Engineer: The surface this nanobody covers is mostly helical, with a little loop, and mixes hydrophobic side chains with charges of both signs. It belongs to barstar, the inhibitor of the ribonuclease barnase, here from Roseobacteraceae.

Target sequence: MKSLRIDVSDCKYVDDVYGRLLAILDAPEWHGHNLDALWDSITSDINGLLPPYCIEVVGYKDVPEPVSALLSRIKAVFEEAQKDENIRVQLRFG

Starting nanobody: QVQLVESGGGLVQAGGSLRLSCAASGSPLSIYDVGWYRQAPGKQRELVAAIFIKGRTIYADSVKGRFTLSRDNAKNTVYLQMNSLKPEDTAVYYCNVEAREGYWGQGTQVTVSS

Predicted structure:
């Protein structure tokens, strides 16, 4: 299983978070900054990073509320995707 | 700028129902992912449910099957229908849109008595 790490400690805005996540996923340039796009890309094989993988998020404890709220939503997206045992994607908070 | 106003909270007995509303002004809610969060005294704010731009919904495990989130774009409002309420659902409920600066409402209190 591939294990990757993103540090969000200096993120101020939601686009900062999407930028880091999409970079680690090796997402297409046209990937939107929204949860529908994230759901579609992690549940189908359109990103350069293919399952199985685990992404560890660090530096999240002191981020501004827009970032914290988004991280909660992203966590829930990955948790929902994991319910399909054929979609082996994990996101953890370290 | 978007402004959010939560309403519909109150006191209800366990097993009862409430419908929360999150009404927006200044921008259409249809262009945002919208989330409901709650915070009980002494606890951290937690995600309850979110509705995506295209209408996909996700729920915290603790509320699945009991809460339903919906969006009425004509009224620029998101609703959280809460059924089979339990004392542990007691909290201040907030709505939030995923926007550059993050917009929150002031919250609405939900109290579930046993």

How do they fit together?

Analyst: All structures and outcomes here come from computation, with nothing measured by experiment. Numbering runs sequentially along each chain, without an antibody scheme. The binder's CDR1 and CDR2 meet target Leu35 and Asp36, its framework lies across target Ala69, Ser72 and Arg73, and CDR3 reaches target Tyr13 and Val14. Each trial mutates the template, meaning the best design so far, and is compared with it.

Engineer: What does p.Ala99Trp do in CDR3?

Analyst: It causes a large predicted loss. Binder Ala99 only grazes target Val14, and with tryptophan the nanobody cannot be placed reliably. The loop may have no room for so bulky a ring.

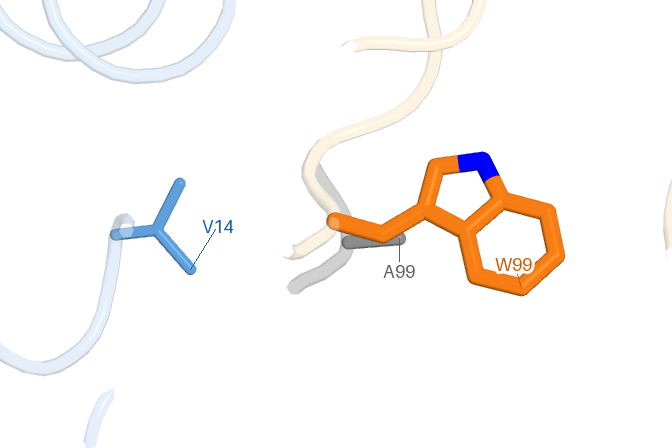
Close-up of p.Ala99Trp with target Val14, showing the old side chain in gray, the new one in orange and the target in blue. Here and below, any dashes link polar atoms that lie close in one sampled model; the text counts only contacts that most of the models share.

Engineer: And p.Gly102Arg, further along that loop?

Analyst: The modelled interface deteriorates sharply. The glycine just brushes target Pro66, while the arginine variant has no dependable binding arrangement. A long, charged side chain may be hard to accommodate here.

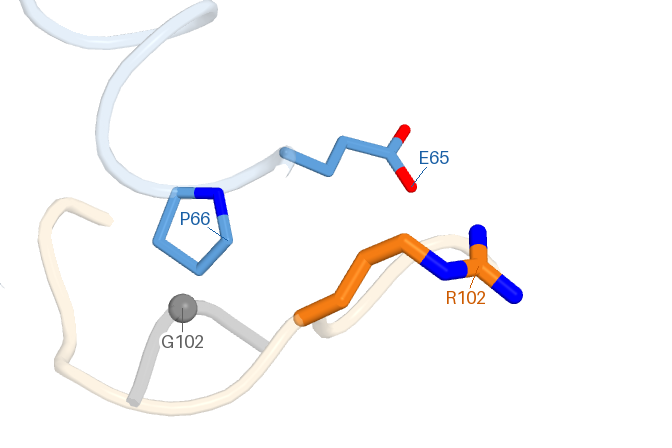
The p.Gly102Arg mutation with target Glu65 and Pro66.

Engineer: How does p.Arg100Tyr, also in CDR3, fare?

Analyst: It is expected to reduce affinity. Binder Arg100 rests against target Tyr13, whereas tyrosine gives up that contact and only skims target Pro66. Arginine's flexible chain probably reaches the target's ring in a way the stiffer tyrosine cannot.

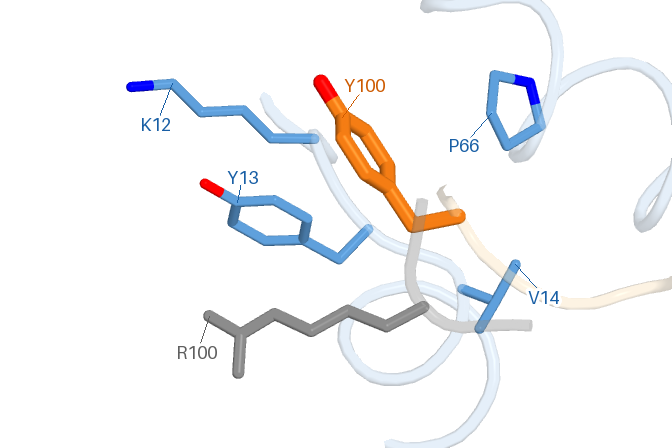
The p.Arg100Tyr mutation with target Lys12, Tyr13, Val14 and Pro66.

Engineer: What about p.Gly102Ala?

Analyst: The modelled interface is about as good as before, so the template stays. Alanine makes fuller contact with target Pro66, as does binder Glu98, and binder Asp33 gains a backbone hydrogen bond to target Arg73. However, Glu98 loses its hydrogen bond and packing with target Tyr18. These changes may cancel out.

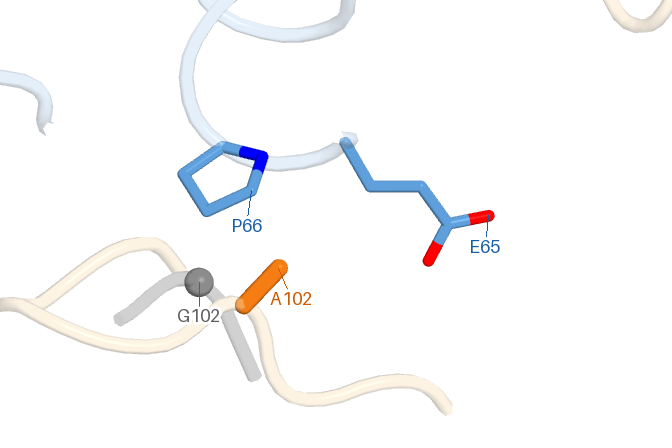
The p.Gly102Ala mutation with target Glu65 and Pro66.

Engineer: In CDR2, what comes of p.Phe52Met?

Analyst: A predicted loss. Binder Phe52 lies against target Leu35, Asp36 and Val77, and methionine keeps only the first two. Other contacts shift too: binder Lys54 gains a salt bridge to target Asp40, while binder Asp61 loses one to target Lys83. The broad ring seems to span this largely hydrophobic patch better than a slender chain.

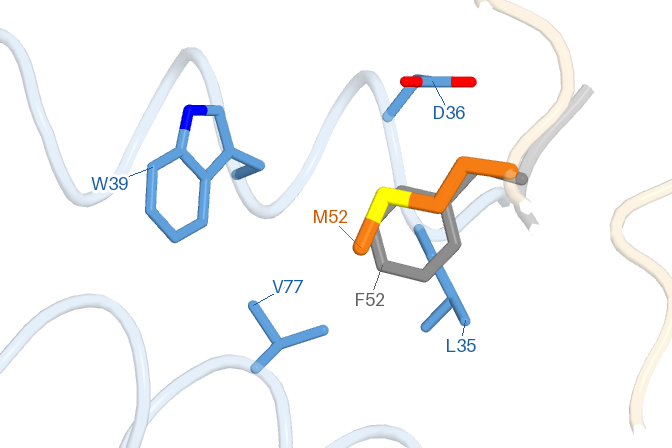
The p.Phe52Met mutation with target Leu35, Asp36, Trp39 and Val77.

Engineer: Suppose CDR3 takes p.Arg100Met and p.Glu101Leu together?

Analyst: The pair is expected to reduce affinity greatly. In the template, Arg100 contacts target Tyr13 and Glu101 lightly touches target Pro66. Making both hydrophobic leaves no trustworthy model of the complex, and their separate effects cannot be told apart.

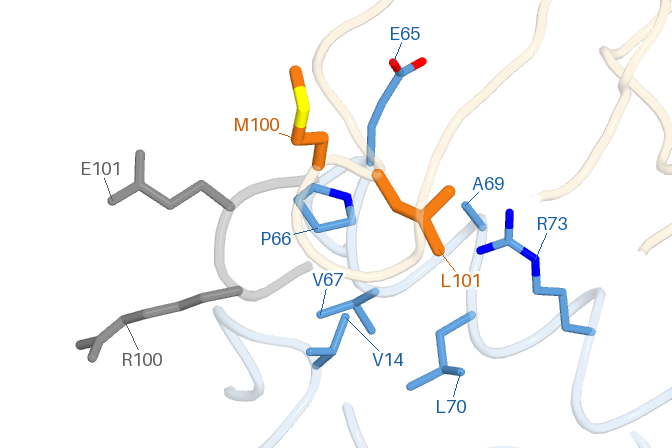
The p.Arg100Met and p.Glu101Leu variant laid onto the template's pose, with target residues including Val14, Pro66 and Leu70.

Engineer: What about p.Arg56Gln in CDR2 with p.Asn96Tyr in CDR3?

Analyst: The modelled interface improves, and both mutations enter the template. Gln56 lies against target Trp39, as arginine does. Tyr96 trades asparagine's hydrogen bonds to target Arg73 for packing against that residue and Ala69. Binder Ala50 and Glu98 also close on Arg73, and binder Tyr37 gains a hydrogen bond to target Ser72, although CDR3 loses packing with target Tyr13, Tyr18 and Leu70. Enclosing Arg73 may be the benefit, but neither mutation can be credited alone.

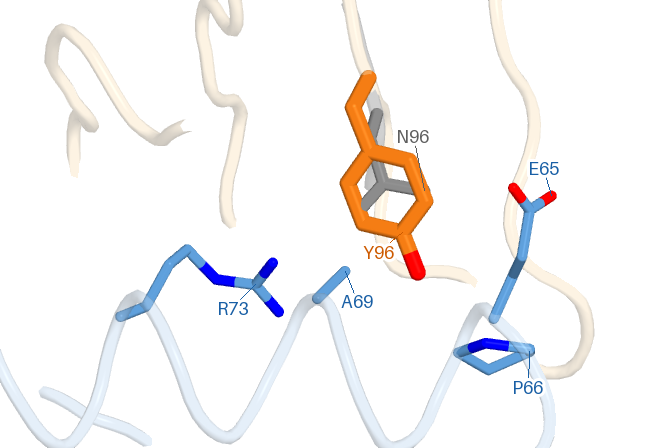
The p.Asn96Tyr mutation with target Glu65, Pro66, Ala69 and Arg73.

Engineer: On that template, what does p.Phe52Asn do?

Analyst: It brings a large predicted loss. The template's ring covers target Leu35, Asp36 and Val77, while the variant finds no convincing fit. As with methionine, the missing aromatic surface is a likely cause, and asparagine is also small and polar.

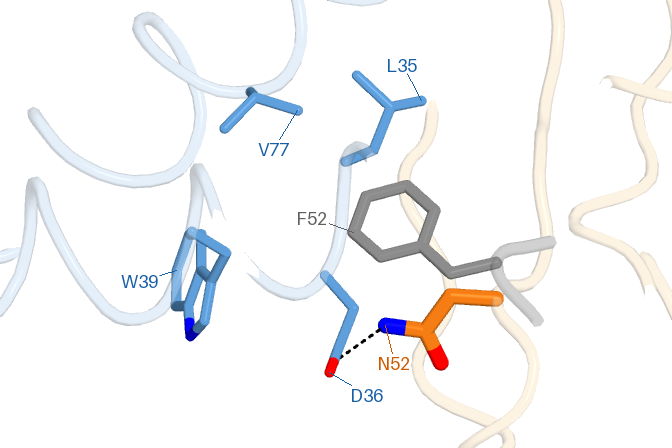
The p.Phe52Asn mutation with target Leu35, Asp36, Trp39 and Val77.

Engineer: And p.Ile58Ala, in CDR2?

Analyst: The modelled interface deteriorates severely. Binder Ile58 sits against target Ala76, and with alanine the binder's placement becomes uncertain. A lone methyl group is probably too short to reach that helix.

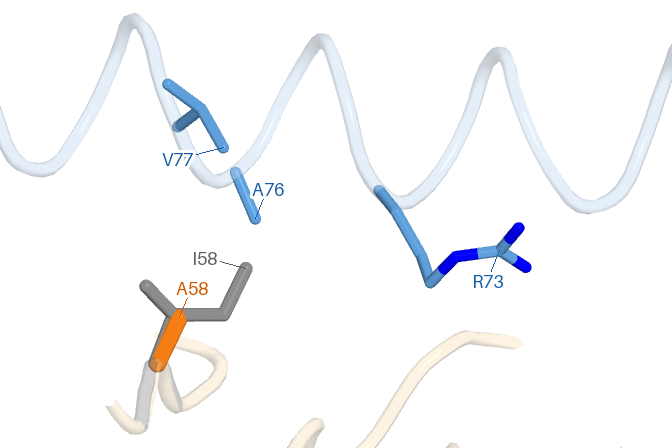
The p.Ile58Ala variant laid onto the template's pose, with target Arg73, Ala76 and Val77.

Engineer: In CDR1, how does p.Asp33Tyr turn out?

Analyst: As a large predicted loss. Binder Asp33 touches target Leu35 and lies near the similarly charged target Asp36. Tyrosine would remove that repulsion, yet no reliable complex emerges. The acidic group may contribute more than it costs, or the ring may crowd the site.

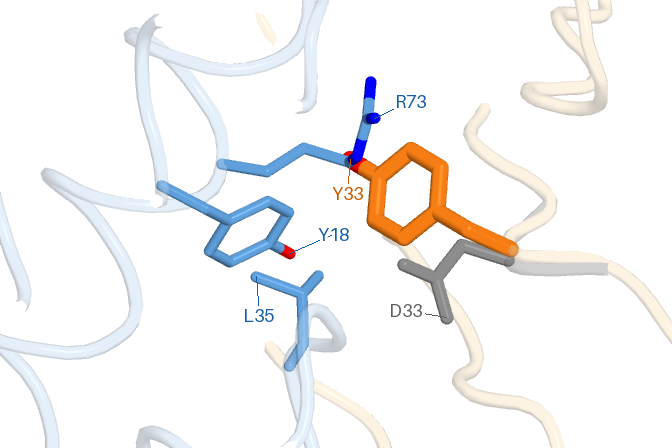
The p.Asp33Tyr variant laid onto the template's pose, with target Tyr18, Leu35 and Arg73.

Engineer: What happens with p.Ile53His and p.Gln56Leu, both in CDR2?

Analyst: Together they are expected to reduce affinity steeply. In the template, the backbone of Ile53 forms a hydrogen bond to target Asp36, and Gln56 meets target Trp39. The variant's position is too uncertain to read contacts from, so the cause stays open and could involve either mutation.

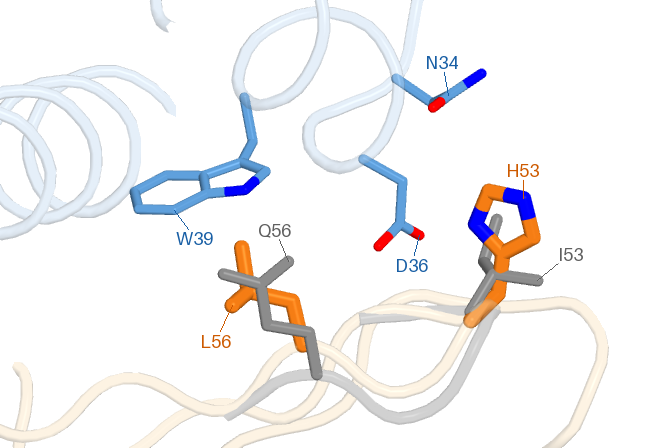
The p.Ile53His and p.Gln56Leu mutations with target Asn34, Asp36 and Trp39.

Engineer: Back in CDR3, what does p.Ala99Ser give?

Analyst: A predicted gain, so Ser99 joins the template. Alanine here has no consistent target contact, and serine only brushes target Val14. Its neighbour, binder Arg100, regains packing with target Tyr13 and adds a hydrogen bond to it. The benefit therefore looks indirect, perhaps because a small polar residue favors a useful loop shape.

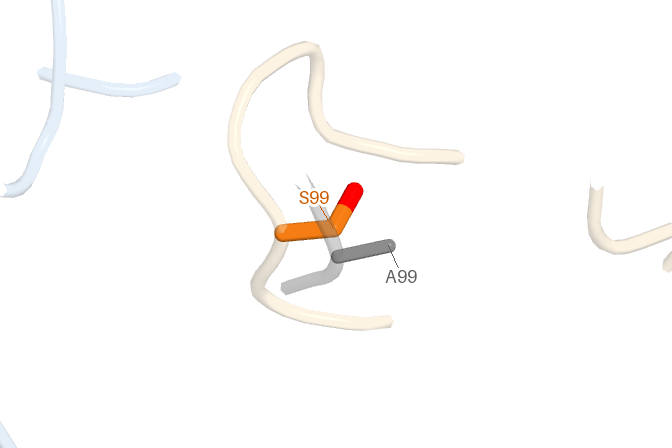
The p.Ala99Ser mutation, with no target residue near enough to be drawn.

Engineer: How about p.Gln56Lys?

Analyst: The modelled interface deteriorates. Lysine keeps the contact with target Trp39 and forms a salt bridge to target Glu80. But Glu80 loses its salt bridge with binder Lys64 and its packing with binder Ile58, and binder Asp33 loses its hydrogen bond to the backbone of target Leu35. The new charge appears to compete for a partner that is already engaged.

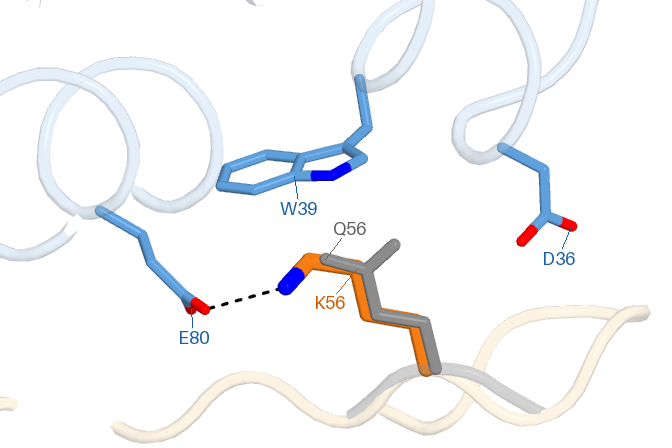
The p.Gln56Lys mutation with target Asp36, Trp39 and Glu80.

Engineer: What is the effect of p.Asp33Thr?

Analyst: The predicted loss is large. Aspartate lies against target Leu35 and accepts a hydrogen bond from its backbone, whereas the threonine variant has no credible placement. Since threonine is small, the missing carboxylate explains this and the tyrosine result more plausibly than bulk does.

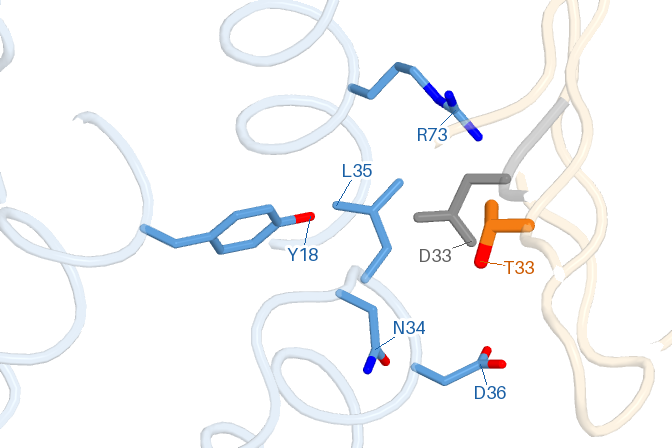
The p.Asp33Thr mutation with target Tyr18, Asn34, Leu35, Asp36 and Arg73.

Engineer: And p.Gly102Glu?

Analyst: It is expected to reduce affinity greatly. Glycine scarcely meets target Pro66, and glutamate leaves the complex poorly defined. With alanine tolerated and long side chains of either charge disfavored, the likely limit is size or the cost of burying a charge.

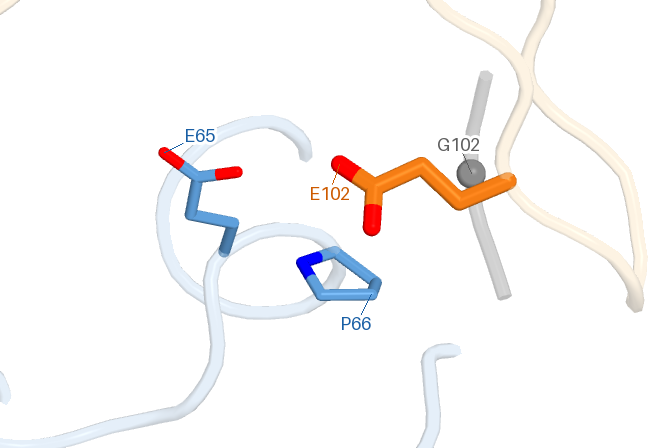
The p.Gly102Glu mutation with target Glu65 and Pro66.

Engineer: What does p.Ile58Val do?

Analyst: It produces a large predicted loss. Valine keeps isoleucine's contact with target Ala76 but not with Glu80. Binder Asp33 loses its hydrogen bond to target Leu35, and binder Asp61 comes near another acid, target Glu79. The shorter side chain may shift how the binder sits, though the contacts do not fully explain so large an effect.

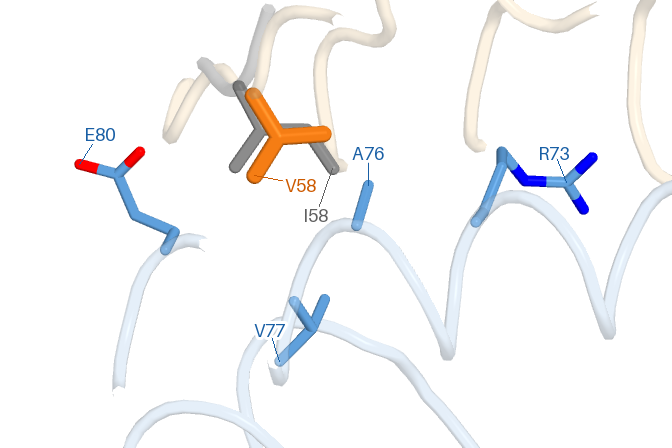
The p.Ile58Val mutation with target Arg73, Ala76, Val77 and Glu80.

Engineer: How does p.Asp33Glu fare?

Analyst: It is expected to enhance affinity and is carried into the template. Glutamate retains the packing and hydrogen bond with target Leu35, adds contact with target Asn34, and forms a salt bridge to target Arg73. Its extra methylene probably supplies the reach. That apparently outweighs its continued closeness to target Asp36, the approach of binder Asp61 to target Glu79, and binder Ile58 parting from target Glu80.

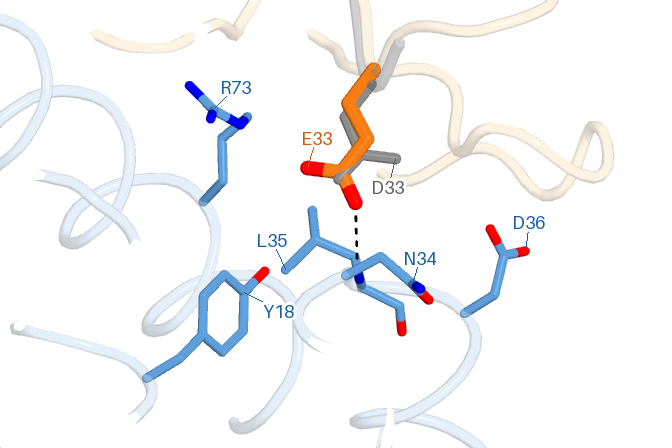
The p.Asp33Glu mutation with target Tyr18, Asn34, Leu35, Asp36 and Arg73.

Engineer: Which design is best overall?

Analyst: The one carrying p.Asp33Glu, p.Arg56Gln, p.Asn96Tyr and p.Ala99Ser. It shows a large predicted gain over the start, and its interface is modelled with confidence.

Final nanobody: QVQLVESGGGLVQAGGSLRLSCAASGSPLSIYEVGWYRQAPGKQRELVAAIFIKGQTIYADSVKGRFTLSRDNAKNTVYLQMNSLKPEDTAVYYCYVESREGYWGQGTQVTVSS

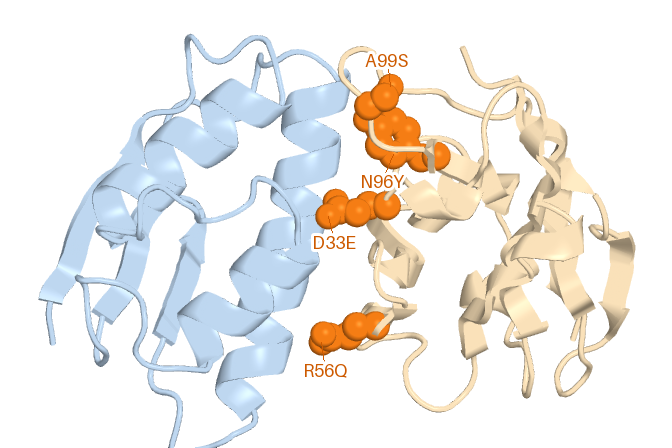
The whole final complex, with the target in pale blue, the binder in pale orange and the side chains that differ from the start as orange spheres.

Engineer: So what does this target want from a binder?

Analyst: The predictions favor surrounding target Arg73 with the binder's acidic Glu33 and Glu98 and aromatic Tyr37 and Tyr96, although the evidence for Tyr96 is shared with Gln56. At binder position 33, they favor an acid long enough to link the backbone of target Leu35 with Arg73. They prefer phenylalanine at 52, over target Leu35 and Val77, and isoleucine at 58, against target Ala76. In CDR3, they favor serine at 99, arginine at 100 for target Tyr13, and glycine or alanine at 102.

On the binder, they disfavor removing the acid at 33, replacing the ring at 52, shortening 58, and putting large side chains at 99 or 102. They also argue against lysine at 56, where a new salt bridge comes at the expense of an existing one.